# Side-chain requirements for a minibinder against a head-tail adaptor protein

The surface covered by the binder lay on a head-tail adaptor protein from Streptomycetaceae and was formed by β-strands and neighbouring loops. The strands presented leucine, tryptophan and histidine side chains alongside charged groups, while the amino terminus and a threonine-bearing loop completed the site.

Target sequence: MTLHYTQTVVLLRAPFITDRYGNTTSDRDWDRSTRTTVRRVSVQPDTSAEDTGDRPVVVTGWRLVTRTGVDLDLAPGDRVVALGRVLDVDGDVARWTLGGRHHHTEARLKEVSG

The starting design was a helical minibinder of 76 residues: GLPPSFENLTDQEEFLLHQQVKFYNLEMKGKDFSLKKIDSITKDFLKYLKRENPDIEISEKEIKKILKIIIKFINQ

Predicted starting complex, target first:
Amino acid sequence: MTLHYTQTVVLLRAPFITDRYGNTTSDRDWDRSTRTTVRRVSVQPDTSAEDTGDRPVVVTGWRLVTRTGVDLDLAPGDRVVALGRVLDVDGDVARWTLGGRHHHTEARLKEVSG
Amino acid sequence: GLPPSFENLTDQEEFLLHQQVKFYNLEMKGKDFSLKKIDSITKDFLKYLKRENPDIEISEKEIKKILKIIIKFINQ
């Protein structure tokens, strides 16, 4: 596998919606999202091949990977605009460390439903 | 920020570096991660790598090159 840090992506974060009674819901207002443009990252298909030998490699999502020493302001529930797509952050953002220092960041991404 | 020894790596070496950082964090915390153990660490890393990349072909020499960089950084 070869990492190429040639992609520009946009990180999206939306506030939670407050209902008419003042309660914060679990829904997000994507019309009010904030945008952060980040250059020189890698976004590649995250493939899962079963040991069947004859099946095509199945794309199950995408993996966002930073260069060594680079972090992102990204969290579960955020979205990423990459590869002409709007993608959900799928689970936790992995901040890998070495010797107590941040080394690089990875995130799984998936298609936005609907 | 990070030491110059992490610079000028080929794409394959950068891939190994990233995988070895993950391997260290996931499997080697609290264990002897030193040049003294380089051969056993290499074999354990190769097993880890093949779990996610079953058909990967990579030499132990290439693996050890990058492991030595990480070991030196951690133990400085």
């Amino acid at each position: 596998m070869t990492l190429h840090y040639t992609q520009t992506v946009v990180l999206l974060r939306a506030p939670f919606i407050t209902d008419r009674y003042g309660n914060t819901t679990s829904d997000r207002d994507w019309d009010r999202s904030t945008r952060t443009t980040v250059r020189r990252v890698s976004v590649q298909p995250d493939t899962s091949a079963e040991d069947t030998g004859d099946r095509p490699v199945v794309v199950t999502g995408w993996r966002l990977v930073t260069r060594t020493g680079v972090d992102l302001d990204l969290a579960p529930g955020d979205r990423v605009v990459a590869l002409g797509r709007v993608l959900d952050v799928d689970g936790d953002v992995a901040r890998w460390t070495l010797g107590g220092r941040h080394h690089h960041t990875e995130a799984r991404l998936k298609e936005v439903s609907g | 920020g990070l030491p110059p020894s992490f610079e000028n790596l080929t794409d394959q070496e950068e891939f190994l570096l990233h995988q070895q950082v993950k391997f260290y964090n996931l499997e080697m915390k609290g264990k002897d991660f030193s040049l003294k153990k380089i051969d056993s660490i290499t074999k354990d890393f190769l097993k880890y790598l093949k779990r996610e990349n079953p058909d990967i072909e990579i030499s132990e020499k290439e693996i050890k090159k990058i492991l030595k960089i990480i070991i030196k950084f951690i133990n400085q």

Helix 1 of the binder ran across the site, contacting target Met1 and His4 at one end, target Thr68, His103 and His104 in the middle, and target Trp96 and Thr97 at the other end. Target Leu98 was surrounded by side chains from helix 1, helix 3 and the binder's amino-terminal loop.

All structures were predictions, and every binding outcome was computed from them rather than measured. Each variant carried one or more edits to the binder and was compared with the baseline, meaning the best design up to that point.

## The surroundings of target Leu98

The Val21→Trp variant was predicted to perform far worse against the target than the baseline. Binder Val21 had rested against target Leu98 and His103, whereas with tryptophan the binder could not be placed reliably. The large indole ring probably did not fit where helix 1 approached the strands.

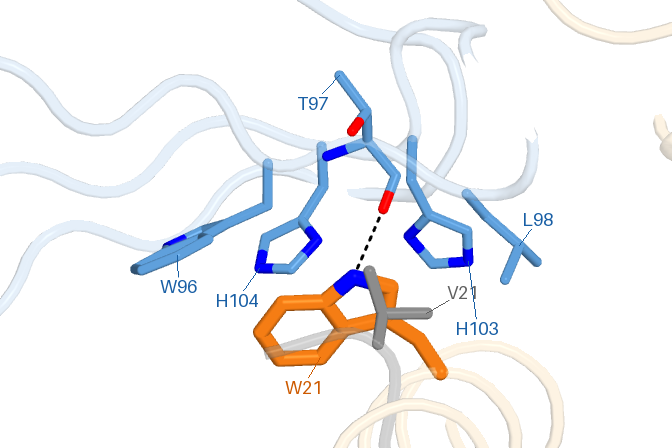
Val21→Trp, with the old side chain in gray, the new one in orange, and target Trp96, Thr97, Leu98, His103 and His104 in blue. Only one of the repeated predictions is pictured each time, with dashes for its possible hydrogen bonds; the text counts only contacts that most of the models share.

In the model, Val21→Ser with Phe73→Lys appeared to leave the binder far worse at binding. Both original side chains had touched target Leu98, and binder Phe73 had also lain against target Arg101. No dependable complex emerged. Polar replacements may have deprived the target leucine of its nonpolar cover, and the lysine may have been repelled by the arginine, but the effects of the two edits could not be separated.

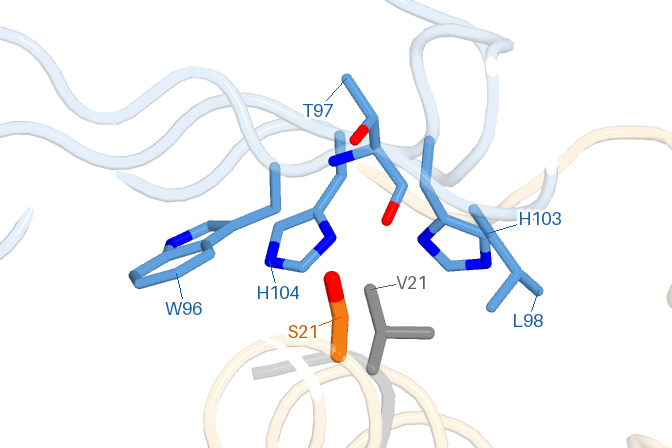
Val21→Ser, overlaid on the earlier design's pose, with target Trp96, Leu98 and His103.

Predicted binding strength for the Phe73→Tyr variant seemed about level with the baseline, and phenylalanine was retained. The tyrosine still met target Leu98, although the packing against target Arg101 disappeared. An aromatic ring beside the leucine therefore seemed to matter more than the arginine contact.

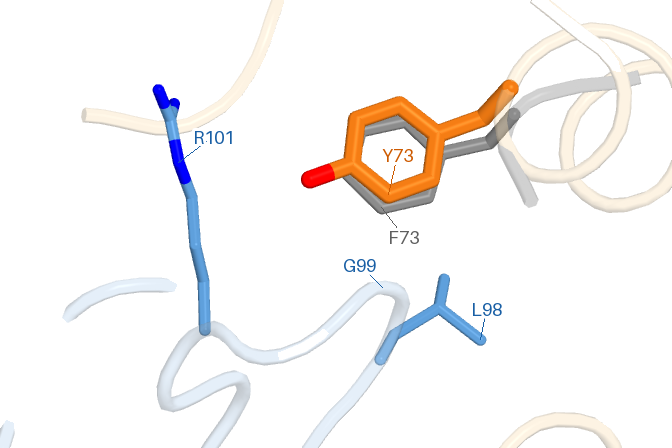
Phe73→Tyr beside target Leu98, Gly99 and Arg101.

## The binding face of helix 1

The form carrying Glu14→Met and Lys22→Leu was expected to grip the target less tightly. Binder Glu14 had hydrogen-bonded to target Thr68, while binder Lys22 had lain against target Trp96 and formed a salt bridge with target Glu106. The variant had no well-defined binding position. Neither nonpolar replacement could supply those polar interactions, a loss that may have outweighed any relief from removing a positive charge near target Arg63.

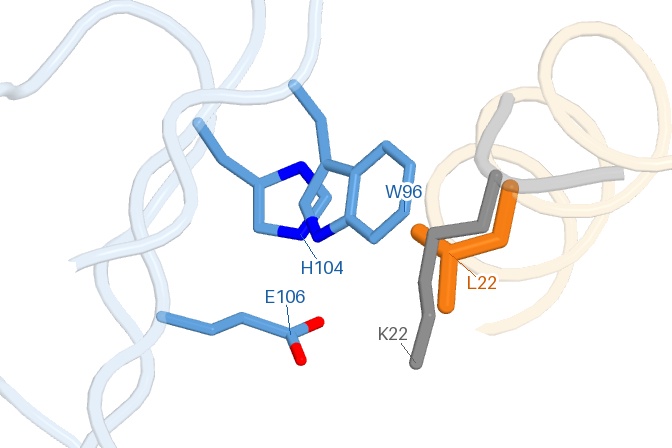
Lys22→Leu with target Trp96, His104 and Glu106.

Against the target, the variant combining Leu17→Tyr and Leu26→Asn performed better than the baseline in the prediction, and both edits were carried forward. Binder Leu17 had only leaned on target His103; tyrosine kept that contact, added a hydrogen bond to the histidine and reached target Thr68. Binder Asn26 touched target Trp96, as the leucine had. Elsewhere, binder Pro3 settled against target Leu98, Arg101 and His103, while binder Phe6 and Tyr24 left target Leu98. The new hydrogen bond was a plausible source of the gain, although neither edit was tested alone.

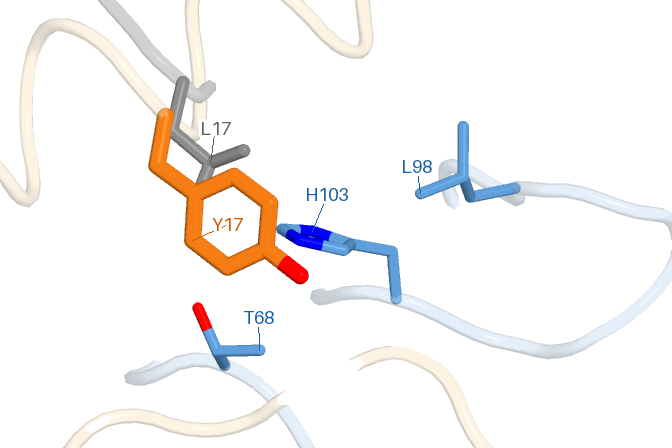
Leu17→Tyr with target Thr68, Leu98 and His103.

Together, Gly1→Asp, Gln19→Val and Val21→Asn appeared to make the modelled binder much poorer at binding, and its placement became uncertain. Binder Gly1 had only grazed target Arg101, and binder Gln19 had made no lasting contact. Suspicion therefore fell mainly on position 21, where a polar amide replaced the valine next to target Leu98 and His103. This inference agreed with the earlier variants containing tryptophan or serine there.

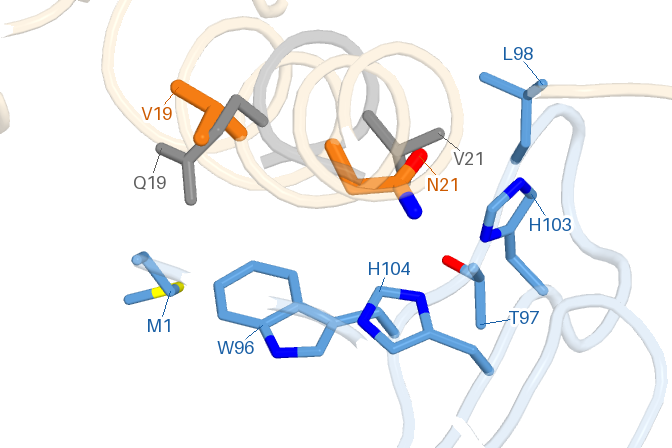
Val21→Asn and Gln19→Val, overlaid on the earlier design's pose, with target Met1, Trp96, Leu98 and His103.

Computed binding strength for the variant with Glu14→Lys, His18→Tyr and Gln19→Arg seemed far lower than for the baseline. Binder Glu14 and His18 had both hydrogen-bonded to target Thr68, and the histidine had also bonded to target His104. No convincing bound arrangement was found. Reversing the charge at position 14 and enlarging the ring at position 18 could each have disrupted this polar network.

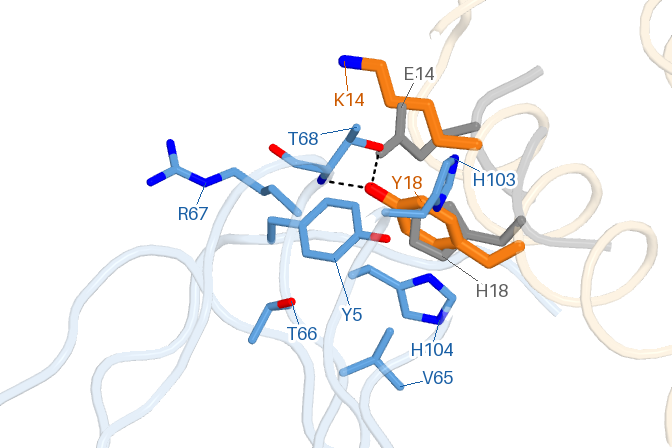
His18→Tyr and Glu14→Lys with target Tyr5, Arg67, Thr68, His103 and His104.

With Pro3→Ser, Tyr17→Asn and Asn25→Leu, the binder was predicted to hold the target far less tightly. Its position was too uncertain for new contacts to be assigned, but each edit had altered an interface residue. Serine offered less packing surface than binder Pro3, and asparagine at position 17 may have been too short to reach target His103. A leucine side chain could not reproduce the hydrogen bond from binder Asn25 to the backbone of target Thr97.

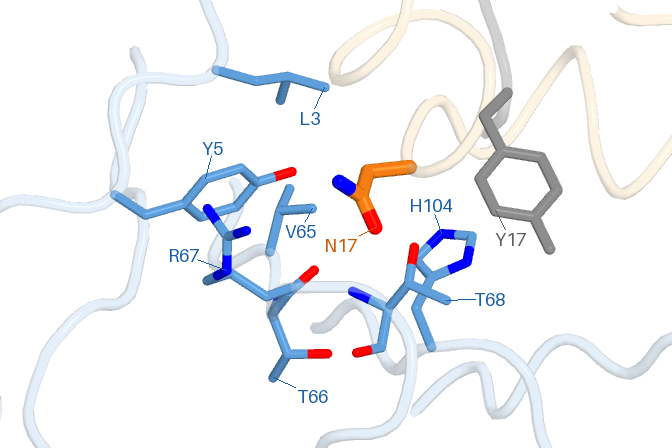
Tyr17→Asn, overlaid on the earlier design's pose, with target Tyr5, Arg67, Thr68 and His104.

The variant bearing Ser5→Tyr, His18→Leu and Asn25→Tyr was computed to perform far worse than the baseline, and it yielded no trustworthy complex. Binder Ser5 had merely brushed target Thr68. By contrast, binder His18 had hydrogen-bonded to target Thr68 and His104, and binder Asn25 to the backbone of target Thr97. Loss of these directional interactions was the likeliest explanation, although crowding by either tyrosine remained possible.

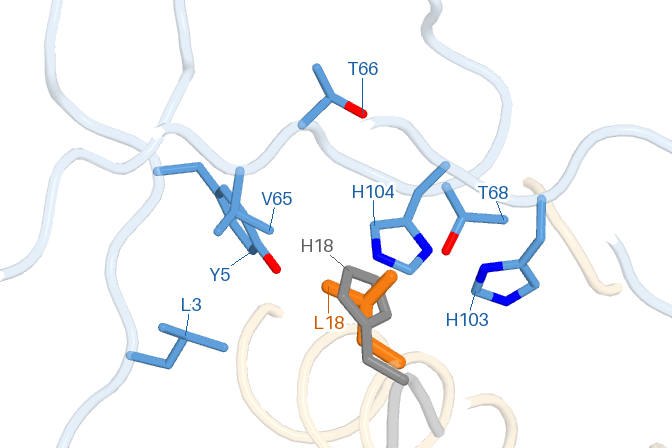
His18→Leu with target Leu3, Tyr5, Thr68, His103 and His104.

In the model, Tyr17→Arg, Asn26→Lys and Phe73→Trp appeared to leave the binder far worse at engaging the target. The original residues had contacted target Thr68, Trp96, Leu98 and His103 between them, and the variant could not be positioned with any certainty. Added positive charge may have suited this arginine-bearing surface poorly, or tryptophan may have been too bulky beside target Leu98.

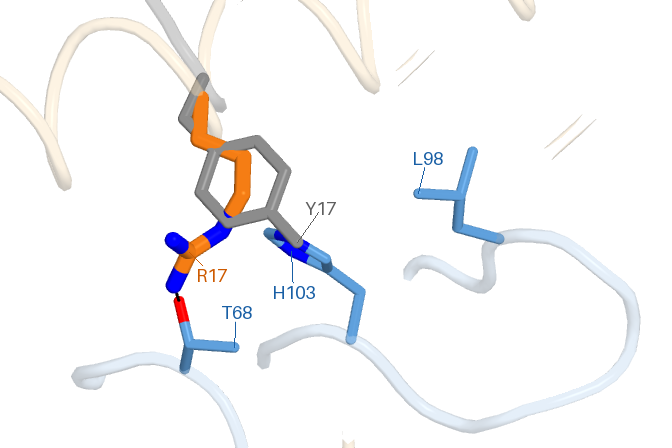
Tyr17→Arg with target Thr68, Leu98 and His103.

For the variant with Asp11→Leu, His18→Met and Asn26→Met, predicted binding strength seemed lower than for the baseline. Binder Leu11 touched target Thr2 and His4 but lacked the aspartate's hydrogen bond to the latter. Binder Met18 lay against target His103 and His104 without the former bonds to target Thr68 and His104, and binder Met26 stayed on target Trp96. Binder Pro3 and Val21 also lost contact with target Leu98, while binder Tyr24 regained it. Nonpolar packing apparently did not make up for the hydrogen bonds it replaced.

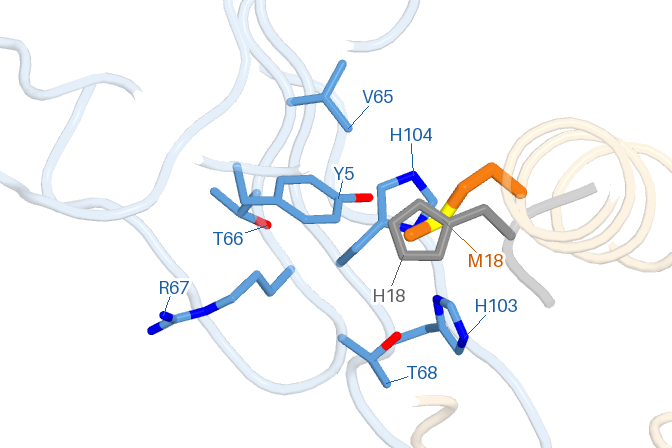
His18→Met with target Tyr5, Thr68, His103 and His104.

## Target His103 and the binder's amino-terminal loop

The Tyr17→Gln form was predicted to grip the target more tightly, and it became the baseline. Glutamine kept both the packing and the hydrogen bond with target His103 while giving up the contact with target Thr68. The binder's amino-terminal loop also rearranged: Pro3 withdrew, the Gly1 backbone bonded to target Arg101, Leu2 met target His103, and Phe6 returned to target Leu98. The slimmer side chain may have preserved the polar interaction while letting the loop sit more favourably.

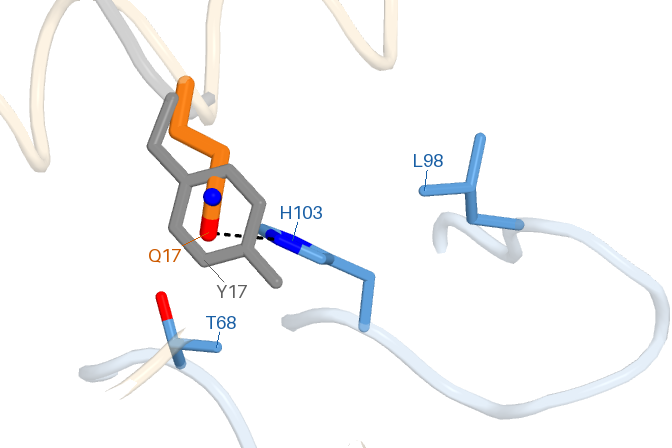
Tyr17→Gln with target Thr68, Leu98 and His103.

Against the target, the Gln17→Leu variant was expected to perform far worse than the baseline. Leucine could not hydrogen-bond to target His103 as glutamine had, and no reliable binding mode remained. This single edit supported a role for that bond. However, the starting design had formed a complex with Leu17 and differed from this variant only at position 26, so the size of the penalty probably depended on context.

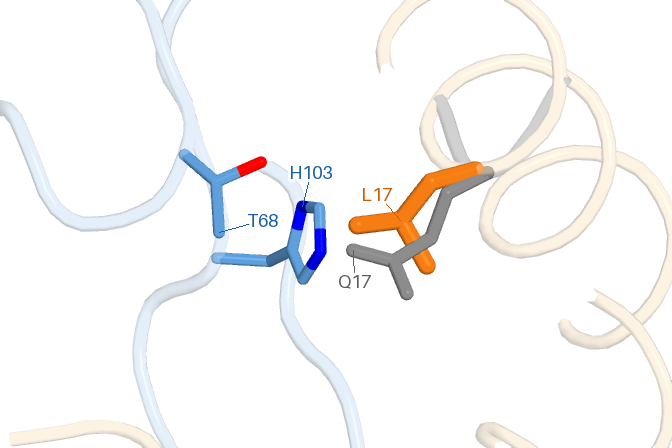
Gln17→Leu with target Thr68 and His103.

In the model, Gly1→Ser, Glu7→Leu and Ile58→Pro appeared to leave the binder better at binding, and all three edits entered the baseline. Binder Ser1 preserved the backbone hydrogen bond to target Arg101. Binder Leu7 rested on target Thr68, where the glutamate had found no stable partner, while position 58 remained out of contact. Binder Val21 lost its contact with target Leu98. The added leucine packing was the most visible candidate for the gain, but effects of serine or proline on loop shape could not be excluded.

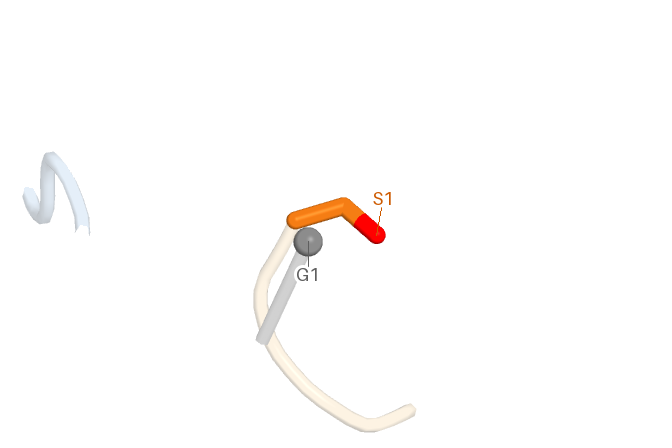
Gly1→Ser, with no target residue near enough to be drawn.

When Gln17→Leu was applied to this updated baseline, computed binding strength again seemed far lower. The glutamine's hydrogen bond to target His103 was no longer possible, and the binder's position was once more unresolved. The loop edits had evidently not made the glutamine dispensable.

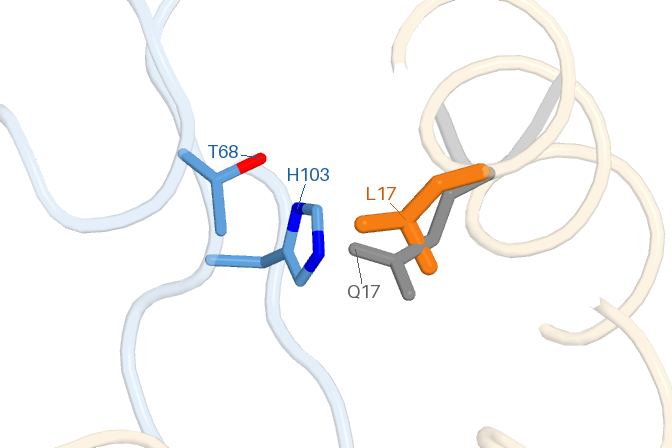
Gln17→Leu beside target Thr68 and His103.

## The interface margins and outlying positions

The form with Ser1→Tyr, Gln12→Thr and Phe73→Gln was modelled as gripping the target far less tightly. Binder Tyr1 only skimmed target Arg101 and lost the backbone hydrogen bond. Binder Gln73 still touched target Leu98 but no longer the arginine. Binder Leu7 and Tyr24 also parted from target Thr68 and Leu98, respectively. New contacts, including binder Thr12 against target Thr2, did not compensate. Loosening of the terminal loop and loss of the aromatic ring at position 73 may both have contributed.

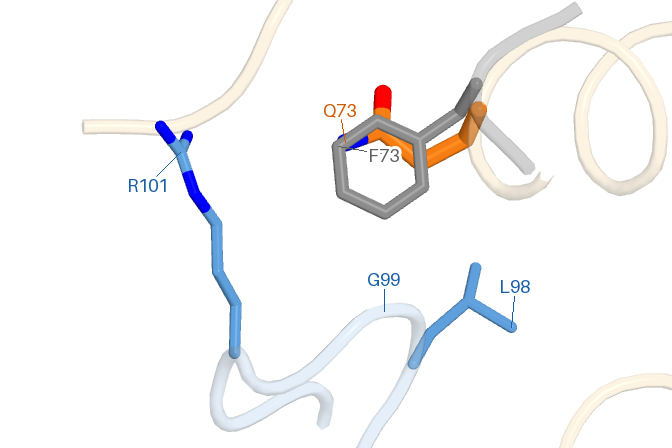
Phe73→Gln with target Leu98, Gly99 and Arg101.

The variant with Gly30→Ser and Leu46→Lys was predicted to perform on par with the baseline and was not adopted. Neither position, one in a binder loop and the other in helix 2, made a persistent target contact before or after editing. Binder Lys22 gained packing against target Glu106 without evident benefit.

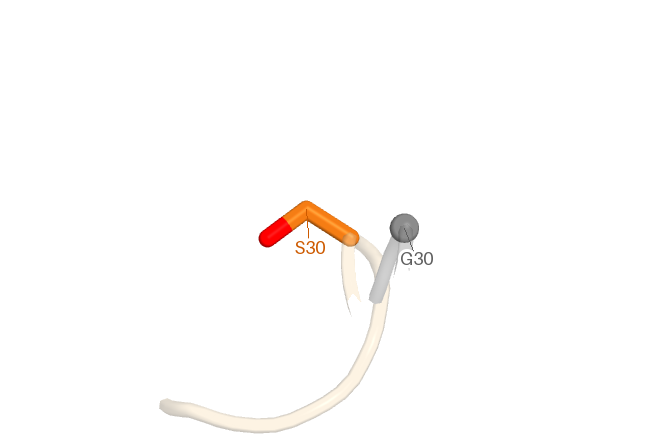
Gly30→Ser, with no target residue near enough to be drawn.

In the model, Lys22→His appeared to leave the binder no better or worse at binding, so lysine was kept. Histidine stayed against target Trp96 and replaced the salt bridge with hydrogen bonds to target Trp96, His104 and Glu106. It also removed the like-charge pairing with target Arg63. Meanwhile, binder His18 lost its own bond to target His104, suggesting that gains and losses roughly cancelled.

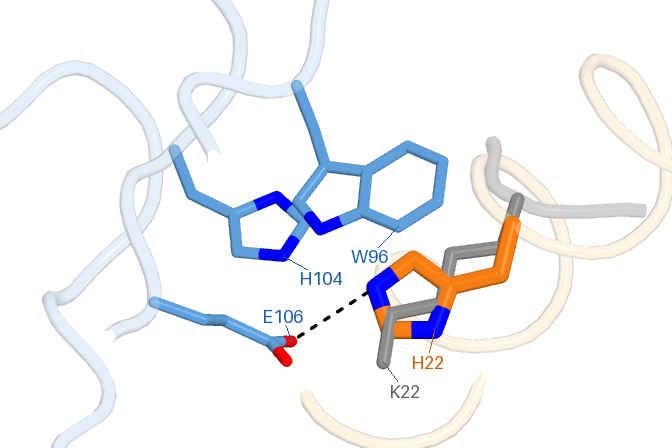
Lys22→His with target Trp96, His104 and Glu106.

## The interface as a whole

The best design overall had this sequence: SLPPSFLNLTDQEEFLQHQQVKFYNNEMKGKDFSLKKIDSITKDFLKYLKRENPDIEPSEKEIKKILKIIIKFINQ

It differed from the start by Gly1→Ser, Glu7→Leu, Leu17→Gln, Leu26→Asn and Ile58→Pro. Its interface was modelled with confidence, and its predicted binding was far better than that of the starting design.

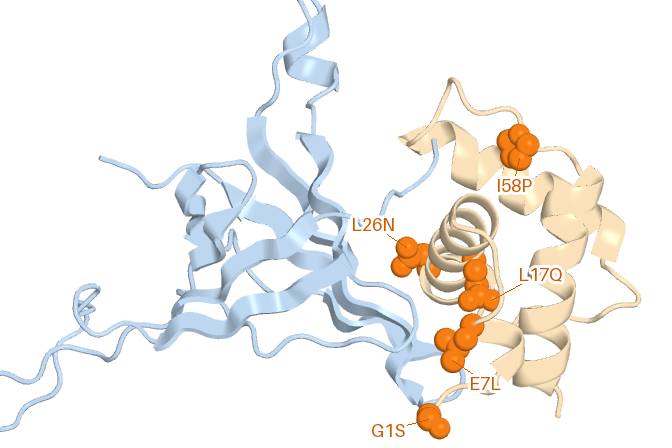
The final complex, with the target in pale blue, the binder in pale orange and the side chains that differ from the start as orange spheres.

The predictions favoured a helix 1 that met the target's polar groups with hydrogen-bonding side chains: Glu14 for target Arg67 and Thr68, Gln17 for target His103, His18 for target Thr68 and His104, and Asn25 for the backbone of target Thr97. The evidence was most direct at position 17, where single edits placed glutamine above both tyrosine and leucine; the other three positions were edited only in combination. Binder position 22 accepted either lysine or histidine beside target Trp96 and Glu106.

Around these polar contacts, the predictions favoured closely fitted nonpolar packing. This meant a compact valine at binder position 21 and a phenylalanine or tyrosine at position 73, which joined binder Phe6, Tyr24, Ile70 and Ile74 around target Leu98. More tentatively, they favoured a small first residue whose backbone could reach target Arg101, and a leucine at position 7 beside target Thr68. The changes to avoid, on this computed evidence, were bulky or polar residues at position 21, nonaromatic polar residues at position 73, added positive charge along the binding face, and hydrophobic replacements for the hydrogen-bonding residues of helix 1.